# Nanobody edits against a bacterial SH3b domain-containing protein

Target, a bacterial SH3b domain-containing protein (possibly one domain of it): MPRAFRGAFLAALLTLTIATPVMATSGPGCLVVVNVASNDALNMRARPSANARIVDVLPPQTHGIIHLDGACQPAGAPWASRWCPVTHYNGDRTIKGWVKARFVRDSDCP

Starting nanobody, numbered sequentially along the chain: QVQLVESGGRLVQTGGSLRLSCAASGDTSSTDAMGWFRQAPGKEREFVAAIFWSGGSTYYADSVAGRFTISRDNAKNTVALQMNSLKPEDTAIYYCAALKDDGGLLGILYWGQGTQVTVSS

Backbone model:
């Protein structure tokens, strides 16, 4: 009896995974600071390097708006070692830089 | 080891001003910056301001930007926090911190013991 019909649903699930719309677009998204203790803060750097000049500091709860400007680099590296290009909006000021990817996750923009 | 001693905390009225000071002693050669954090009753300790030795760059939490100014005196190995236009929500224990930049985060190495700031309505 129609358990073969369930086999067709499994084929549909394979098709869904190929579409990967979530992985292809996080949207023109924003980021929130994660994995940072409340008594620490995320460094934002002029270049995608731990040795680059700090250009901003992003507290985890009160960092304002962080926009993701492009792909986190380099693409071949483990996520934890990548840097994400961002713009931080702080009142009337905007500051561009890079943040370590492990300390941010995707979020909707306000 | 680094020892940090805060001073200057007291009771002030809303709209008033207060200057905190933090003296660092011991071997500060391993530090990259100093900063201020605060802890209000029932809340977690949160970032307020930092100043880095290289370049003298300063950074502020959004809630205090424009009202607070962090500064340093290299000769005395001290850092100050000038707090203007104080509000009741600025009431907290203020902690000095010595920082070692760890690439991704500020990186707290040492804490001071704290100084109480109370802003009355």
């Amino acid at each position: 009896m129609p358990r073969a019909f369930r086999g067709a649903f499994l084929a549909a699930l394979l098709t869904l995974t190929i579409a990967t719309p979530v992985m292809a677009t996080s949207g023109p998204g924003c980021l929130v600071v994660v994995n940072v203790a409340s008594n620490d803060a995320l460094n934002m750097r002029a270049r995608p390097s731990a040795n680059a000049r700090i250009v901003d500091v992003l507290p985890p709860q009160t960092h304002g708006i962080i926009h993701l400007d492009g792909a986190c680099q380099p693409a071949g590296a483990p996520w934890a070692s990548r840097w994400c290009p961002v713009t931080h909006y702080n009142g009337d000021r905007t500051i561009k830089g890079w943040v370590k990817a492990r300390f941010v996750r995707d979020s909707d923009c306000p | 080891q680094v020892q940090l001693v805060e001073s200057g905390g007291r009771l002030v009225q809303t709209g008033g001003s207060l200057r905190l000071s933090c003296a660092a002693s011991g071997d500060t050669s391993s530090t990259d910056a100093m900063g201020w954090f605060r802890q209000a009753p029932g809340k977690e300790r949160e970032f307020v301001a930092a100043i880095f030795w290289s370049g003298g760059s300063t950074y502020y939490a959004d809630s205090v930007a424009g009202r607070f100014t962090i500064s340093r005196d290299n000769a005395k190995n001290t850092v100050a926090l000038q707090m203007n236009s104080l509000k009741p929500e600025d009431t907290a224990i203020y902690y000095c911190a010595a920082l070692k930049d760890d690439g991704g985060l500020l990186g707290i190495l040492y804490w001071g013991q704290g100084t109480q700031v109370t802003v009355s309505s």

All structures and outcomes below were computed, and none was measured in an assay.

## Design 1: K100->R + G104->R

With K100->R + G104->R, the binder was predicted to rank far below the running best, initially the starting nanobody. In CDR3, K100 had made no steady contact, while G104 had formed a backbone hydrogen bond with target N43. The variant could not be placed reliably, and the two arginines' effects could not be separated.

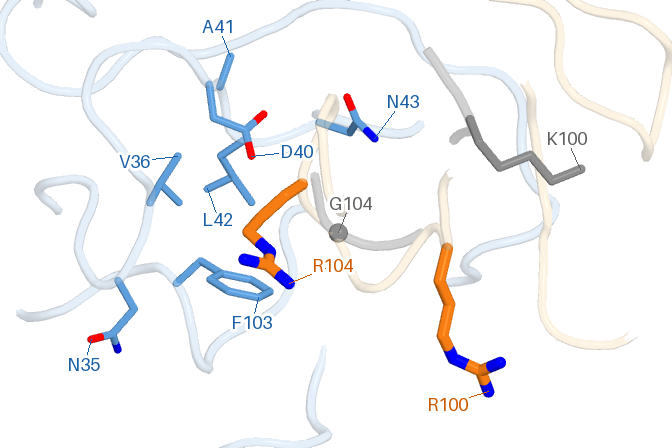
G104->R + K100->R near target D40, N43 and F103, with old side chains gray, new ones orange and target residues blue. Only one of the repeated predictions is pictured each time, with dashes for its possible hydrogen bonds; the text follows the consensus of the predictions, so the two can differ.

## Design 2: F52->L + D101->Q

Carrying F52->L + D101->Q, the binder was expected to attach much less firmly. In CDR2, leucine kept the phenylalanine's contact with target I54. In CDR3, glutamine also lay against I54 but gave up the aspartate's salt bridge with target R45 and hydrogen bond to N43. Binder L105 lost contact with target D40. Removing the negative charge was a plausible cause, though not tested alone.

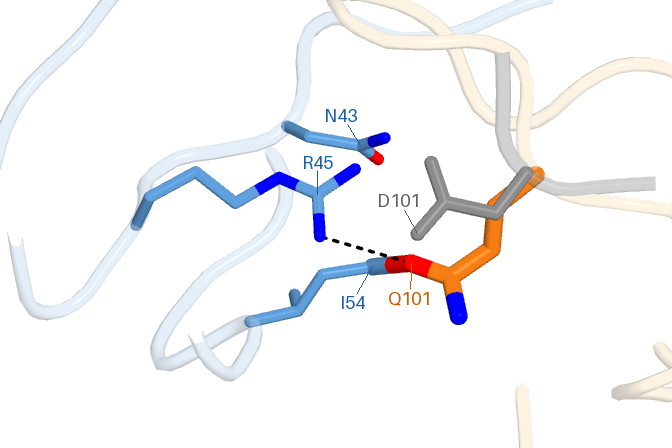
D101->Q with target N43, R45 and I54.

## Design 3: G103->Q

The edit G103->Q sharply diminished predicted binding. The CDR3 glycine had hydrogen-bonded to target R45 through its backbone, and the variant had no dependable pose. Glutamine may have restricted the loop's shape in this setting.

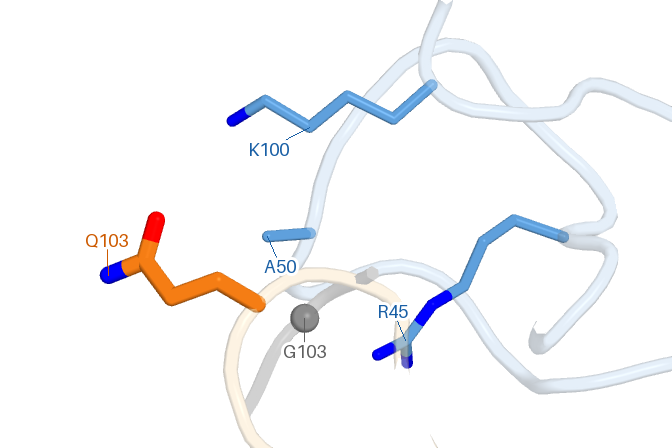
G103->Q with target R45, A50 and K100.

## Design 4: Y59->A

Variant Y59->A was predicted to enhance affinity and became the running best. The CDR2 tyrosine had covered target I54 through V57 and hydrogen-bonded to the I54 backbone. Alanine touched only D56 and V57, but binder S57 took over the bond to I54, and binder F52 reached target V57. Binder R45 lost contact with target N39. Removing the ring apparently let its neighbors settle closer to the target.

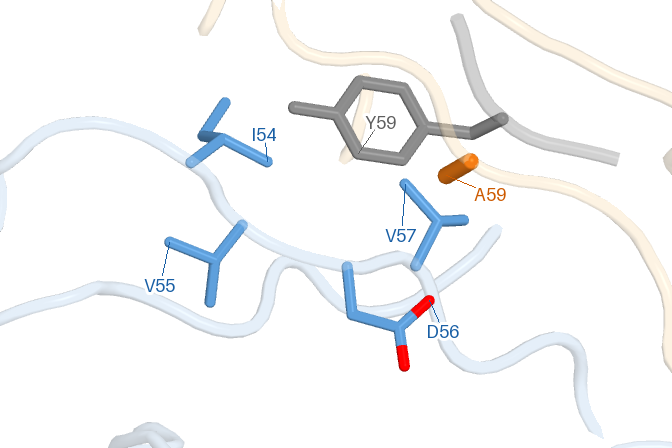
Y59->A with target I54, V55, D56 and V57.

## Design 5: S29->F + F52->A

After S29->F + F52->A, predicted affinity worsened greatly. S29 in CDR1 had no lasting contact, whereas F52 had rested on target I54 and V57. No reliable complex emerged. Stripping the ring from these hydrophobic residues seemed the likelier cause, although the CDR1 edit could have contributed.

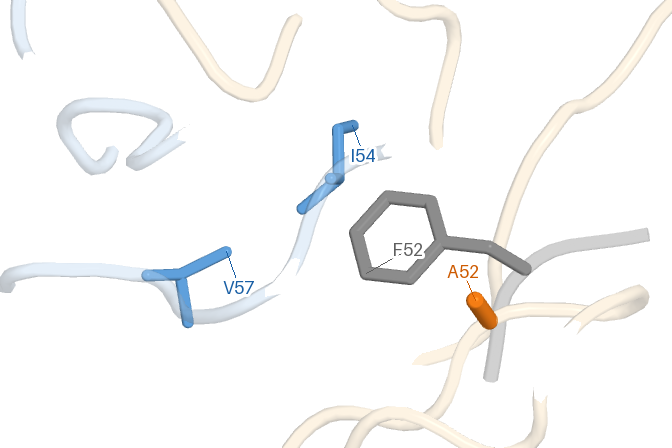
F52->A with target I54 and V57.

## Design 6: L106->H

When the binder took on L106->H, its modelled engagement was severely impaired. The CDR3 leucine had packed against target A41 and V57, with its backbone hydrogen-bonded to D40 and A41. The variant's placement was uncertain, suggesting that a polar ring suited this nonpolar spot poorly.

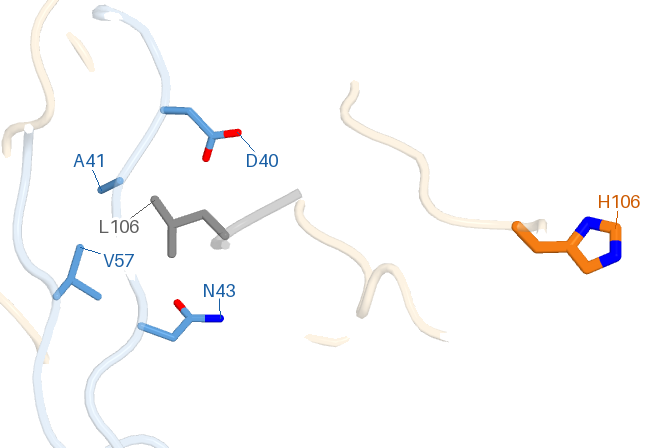
L106->H laid onto the earlier design's pose, with target D40, A41, N43 and V57.

## Design 7: S54->I

With S54->I, the binder was predicted to rank alongside the running best, and the edit was not kept. Both side chains at this CDR2 position only grazed target R53. Elsewhere, binder S57 gained contact with target V55, and binder T58 and Y60 with target R93, while binder D62 left target N90. Position 54 seemed too peripheral for the added hydrophobic surface to matter.

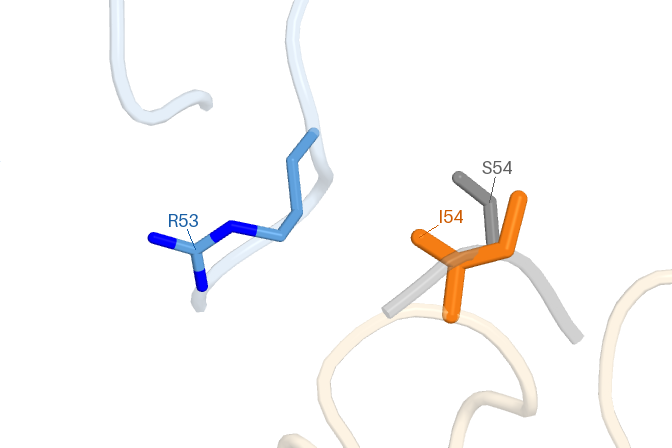
S54->I with target R53.

## Design 8: G103->R + L105->T

Carrying G103->R + L105->T, the binder was expected to attach more firmly, and both CDR3 edits joined Y59->A in the running best. R103 kept the backbone bond to target R45, lay against A50 and hydrogen-bonded to N51. T105 retained the leucine's contacts with target V36, N43 and F103, traded L42 for A41, and formed a hydrogen bond with D40, which leucine had merely touched. Threonine's methyl and hydroxyl groups plausibly suited this partly polar site.

The contacts with target V55 and R93 seen in design 7 also appeared, while binder E44 and D62 stopped packing against target S38 and N90, respectively. This design alone could not divide the credit between the edits.

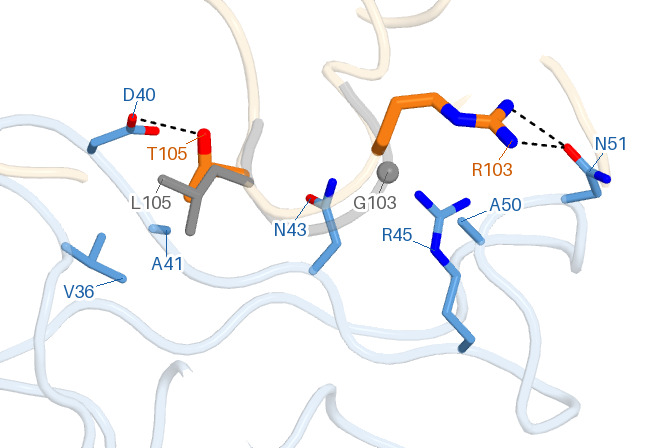
L105->T + G103->R with target V36, D40, A41, N43, R45, A50 and N51.

## Design 9: S54->Y + A59->Y

The pair S54->Y + A59->Y greatly diminished predicted binding. Y54 lost the serine's marginal contact with target R53. Y59 regained its hold on target I54 through V57, but binder F52 lost target V57, and binder S57 lost its hydrogen bonds to R53 and I54. Added contacts from framework residues E44, D62 and W111 did not compensate. This largely reversed design 4, consistent with crowding at position 59, although Y54 may have shared the cost.

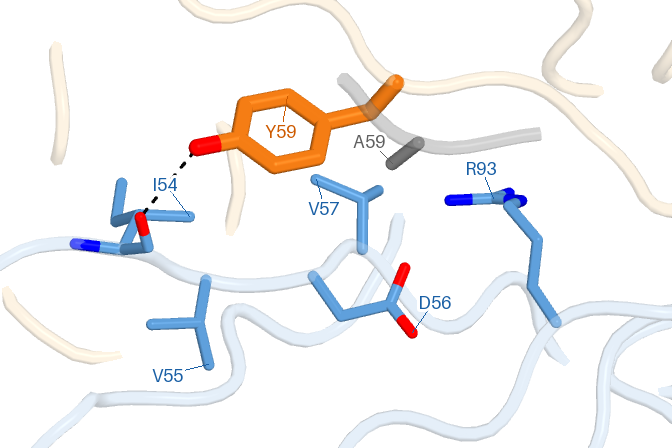
A59->Y with target I54, V55, D56, V57 and R93.

## Design 10: F52->I + L106->T

Variant F52->I + L106->T was predicted to lower affinity substantially and yielded no trustworthy pose. Both original side chains had packed against target V57, with F52 also covering I54 and L106 covering A41. The smaller, beta-branched replacements may have left this hydrophobic surface underfilled.

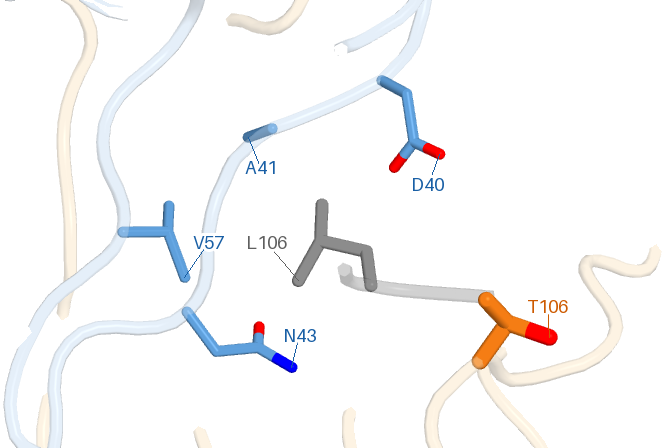
L106->T laid onto the earlier design's pose, with target D40, A41, N43 and V57.

## Design 11: F52->A + G104->R

After F52->A + G104->R, computed affinity fell steeply. The edits removed the ring from target I54 and V57 and put a long, charged side chain on the residue bonded to N43. The binder found no convincing position, and either edit could have been responsible.

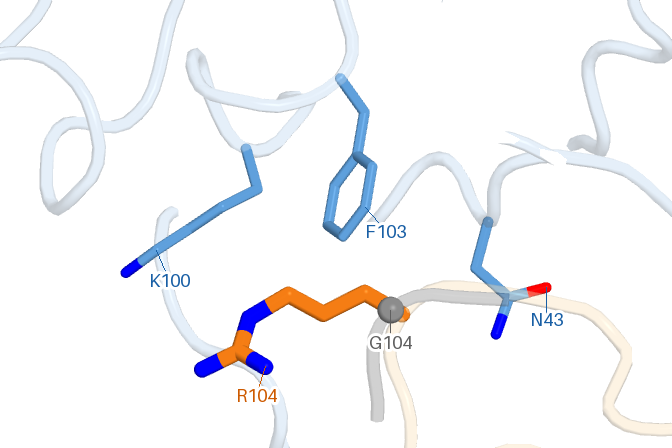
G104->R with target N43, K100 and F103.

## Design 12: T105->L

When the binder took on T105->L, its predicted engagement was heavily impaired. Leucine recovered its original contacts with target V36, D40, L42 and F103 but could not supply the threonine's hydrogen bond to D40. Binder R103 also lost its contacts with target R45, A50 and N51. The reversion showed that the gain in design 8 depended on threonine, which may have helped position the neighboring loop residues.

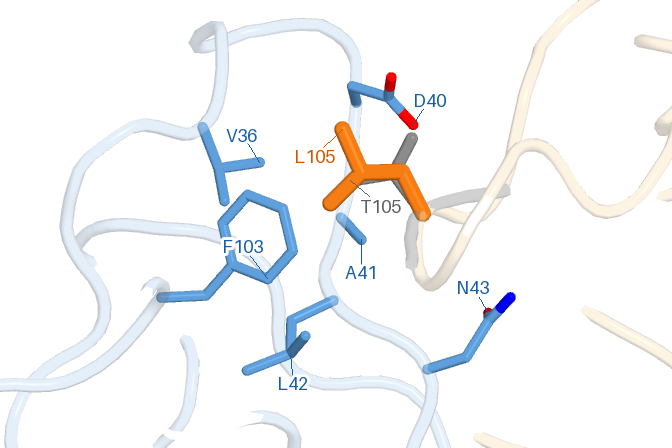
T105->L with target V36, D40, A41, L42, N43 and F103.

## Design 13: L106->F

With L106->F, the binder was predicted to rank well below the running best. Phenylalanine kept the backbone bonds to target D40 and A41 and the packing against A41 and V57, so the contacts did not explain the drop. Together with design 6, it suggested a preference for leucine's shape beyond hydrophobicity alone.

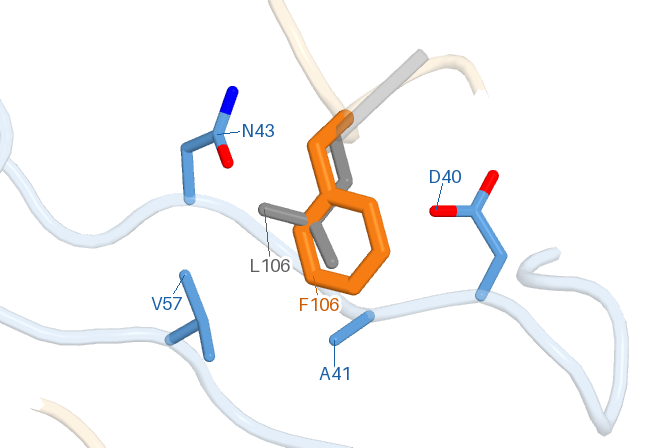
L106->F with target D40, A41, N43 and V57.

## Design 14: T105->L + I108->S

Carrying T105->L + I108->S, the binder was expected to attach far less firmly. T105 had hydrogen-bonded to target D40, while I108 in CDR3 had only brushed N39 and D40. No pose was reliable. Since T105->L had been costly alone, the effect of serine remained unclear.

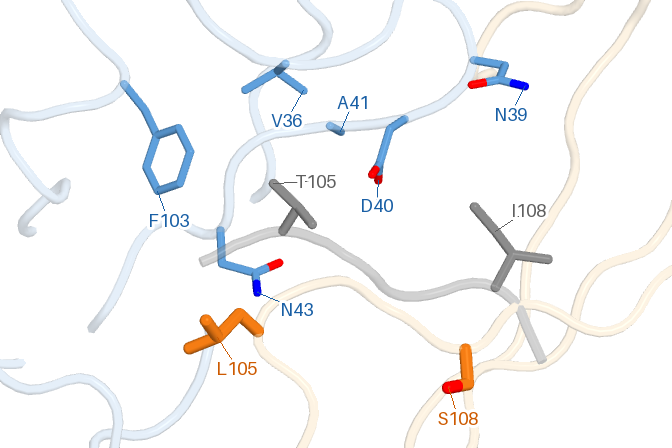
T105->L + I108->S laid onto the earlier design's pose, with target V36, N39, D40, A41, N43 and F103.

## Design 15: F52->R + R103->G

The pair F52->R + R103->G strongly diminished predicted binding and left the complex poorly defined. Glycine removed the side chain that had reached target A50 and N51, while arginine put a charge where F52 had met I54 and V57. Because earlier designs had docked with G103, the edit at position 52 was the likelier cause.

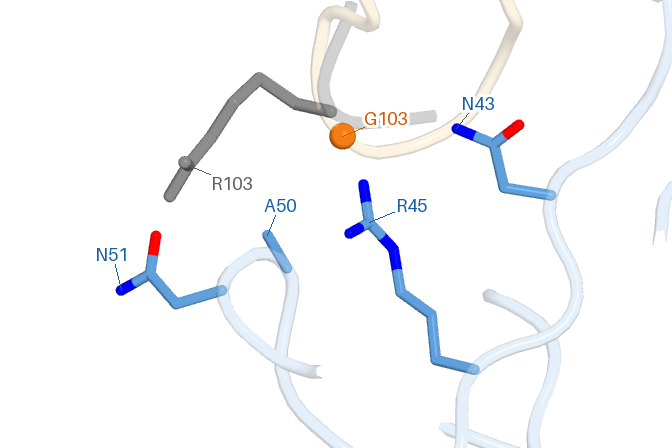
R103->G with target N43, R45, A50 and N51.

## Design 16: A59->Y + G104->R

Variant A59->Y + G104->R was predicted to be strongly affinity-lowering and could not be positioned with confidence. A59 had touched target D56 and V57, and G104 had bonded to the N43 backbone. Tyrosine may again have crowded CDR2, but the share due to arginine was unresolved.

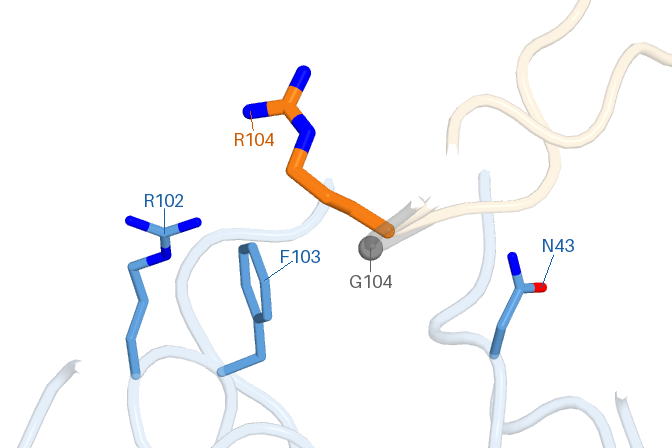
G104->R with target N43, R102 and F103.

## Design 17: L106->H

After L106->H, now in the background containing R103 and T105, predicted affinity again worsened greatly. No credible pose replaced the one in which leucine had packed against target A41 and V57. The nearby edits had evidently not made histidine acceptable.

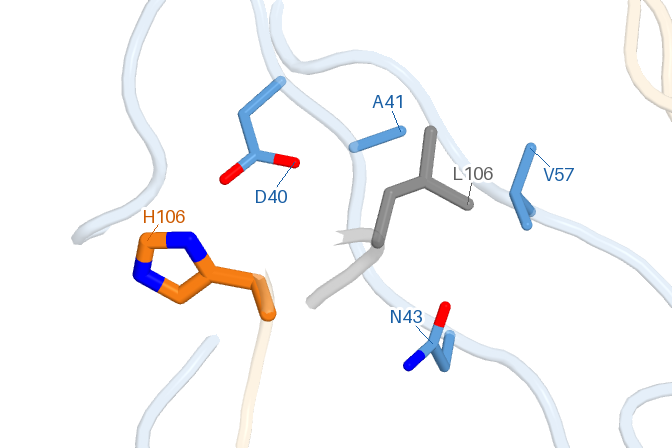
L106->H laid onto the earlier design's pose, with target D40, A41, N43 and V57.

## Design 18: R103->G + G104->R

When the binder took on R103->G + G104->R, its modelled engagement was impaired, though less severely than in the other R104 designs. G103 kept the backbone bond to target R45 but lacked the contacts with A50 and N51. R104 kept the bond to N43 and packed against target F103, which binder T105 no longer touched. A side chain could therefore fit at position 104, but arginine apparently did not repay these losses.

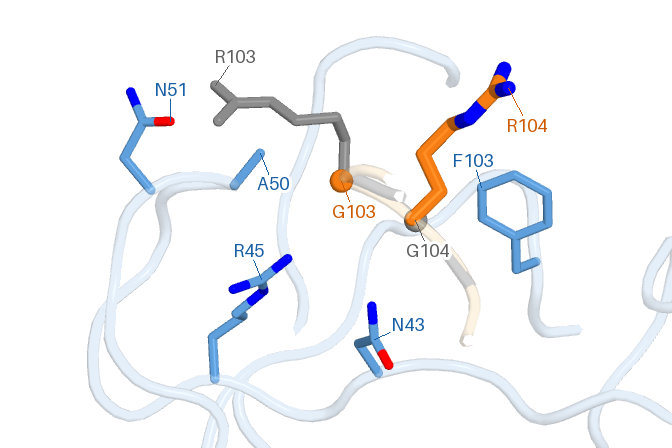
G104->R + R103->G with target N43, R45, A50, N51 and F103.

## Design 19: R103->G + G104->L

With R103->G + G104->L, the binder was predicted to rank above the running best and replaced it. G103 gave up target A50 and N51 but formed backbone hydrogen bonds with both N43 and R45. L104 kept the backbone bond to N43 and packed against target W83, K100 and F103. Binder D62 gained contact with target T62, and binder D101 lost its hydrogen bond to N43.

This design differed from design 18 only at position 104, isolating leucine's advantage over arginine. Leucine probably suited the two aromatic rings and the lysine's hydrocarbon stem, whereas arginine brought a positive charge toward that lysine.

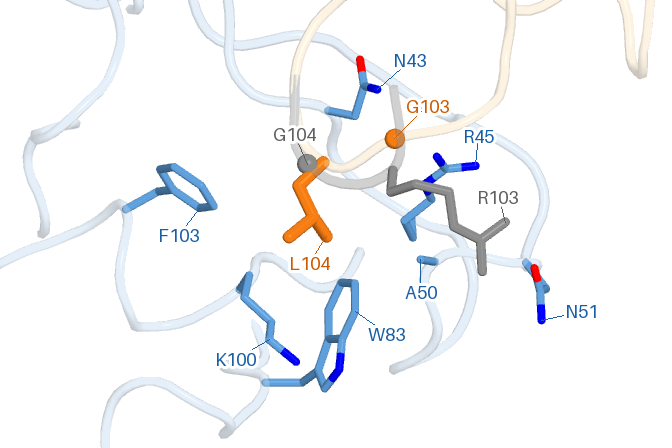
G104->L + R103->G with target N43, R45, A50, N51, W83, K100 and F103.

## The resulting binder and the target's preferences

Design 19 was the best overall, with a confidently modelled interface and far better predicted binding than the start. Its net edits were Y59->A + G104->L + L105->T.

Final sequence: QVQLVESGGRLVQTGGSLRLSCAASGDTSSTDAMGWFRQAPGKEREFVAAIFWSGGSTAYADSVAGRFTISRDNAKNTVALQMNSLKPEDTAIYYCAALKDDGLTLGILYWGQGTQVTVSS

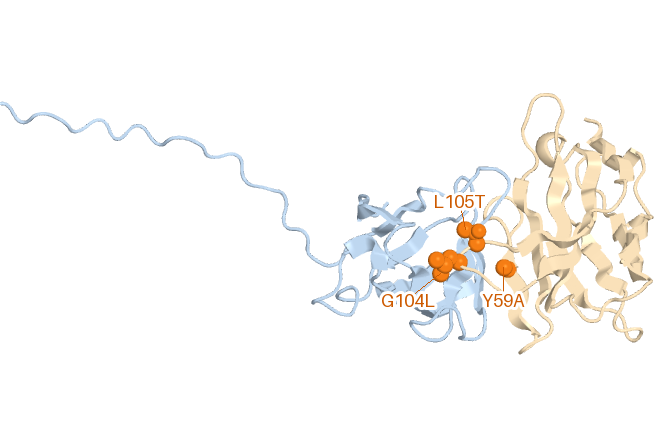
The whole final complex, with the target pale blue, the binder pale orange and side chains that differ from the start as orange spheres.

The predictions favored a CDR3 whose backbone, from position 103 to 106, hydrogen-bonded to target D40, A41, N43 and R45. On that backbone they favored leucine at 104 against target W83, K100 and F103, threonine at 105 bonding to D40, and leucine at 106 against A41 and V57. Glycine at 103 accompanied the best result, and arginine there had been favorable only alongside T105. The acidic D101 paired with target R45, although its contribution was never isolated.

In CDR2, the predictions favored a small residue at 59, which seemed to let S57 reach the target I54 backbone and F52 cover I54 and V57. Every design that replaced F52 fared far worse, though each carried a second edit. Isoleucine at 54 made little difference. Framework residues completed the interface, including E44 at target S38, F47 at V57 and P59, and Y60 at N90 and R93.

The predictions argued against tyrosine at binder position 59, glutamine at 103 in the starting loop, leucine at 105 beside R103, arginine at 104, and histidine or phenylalanine at 106.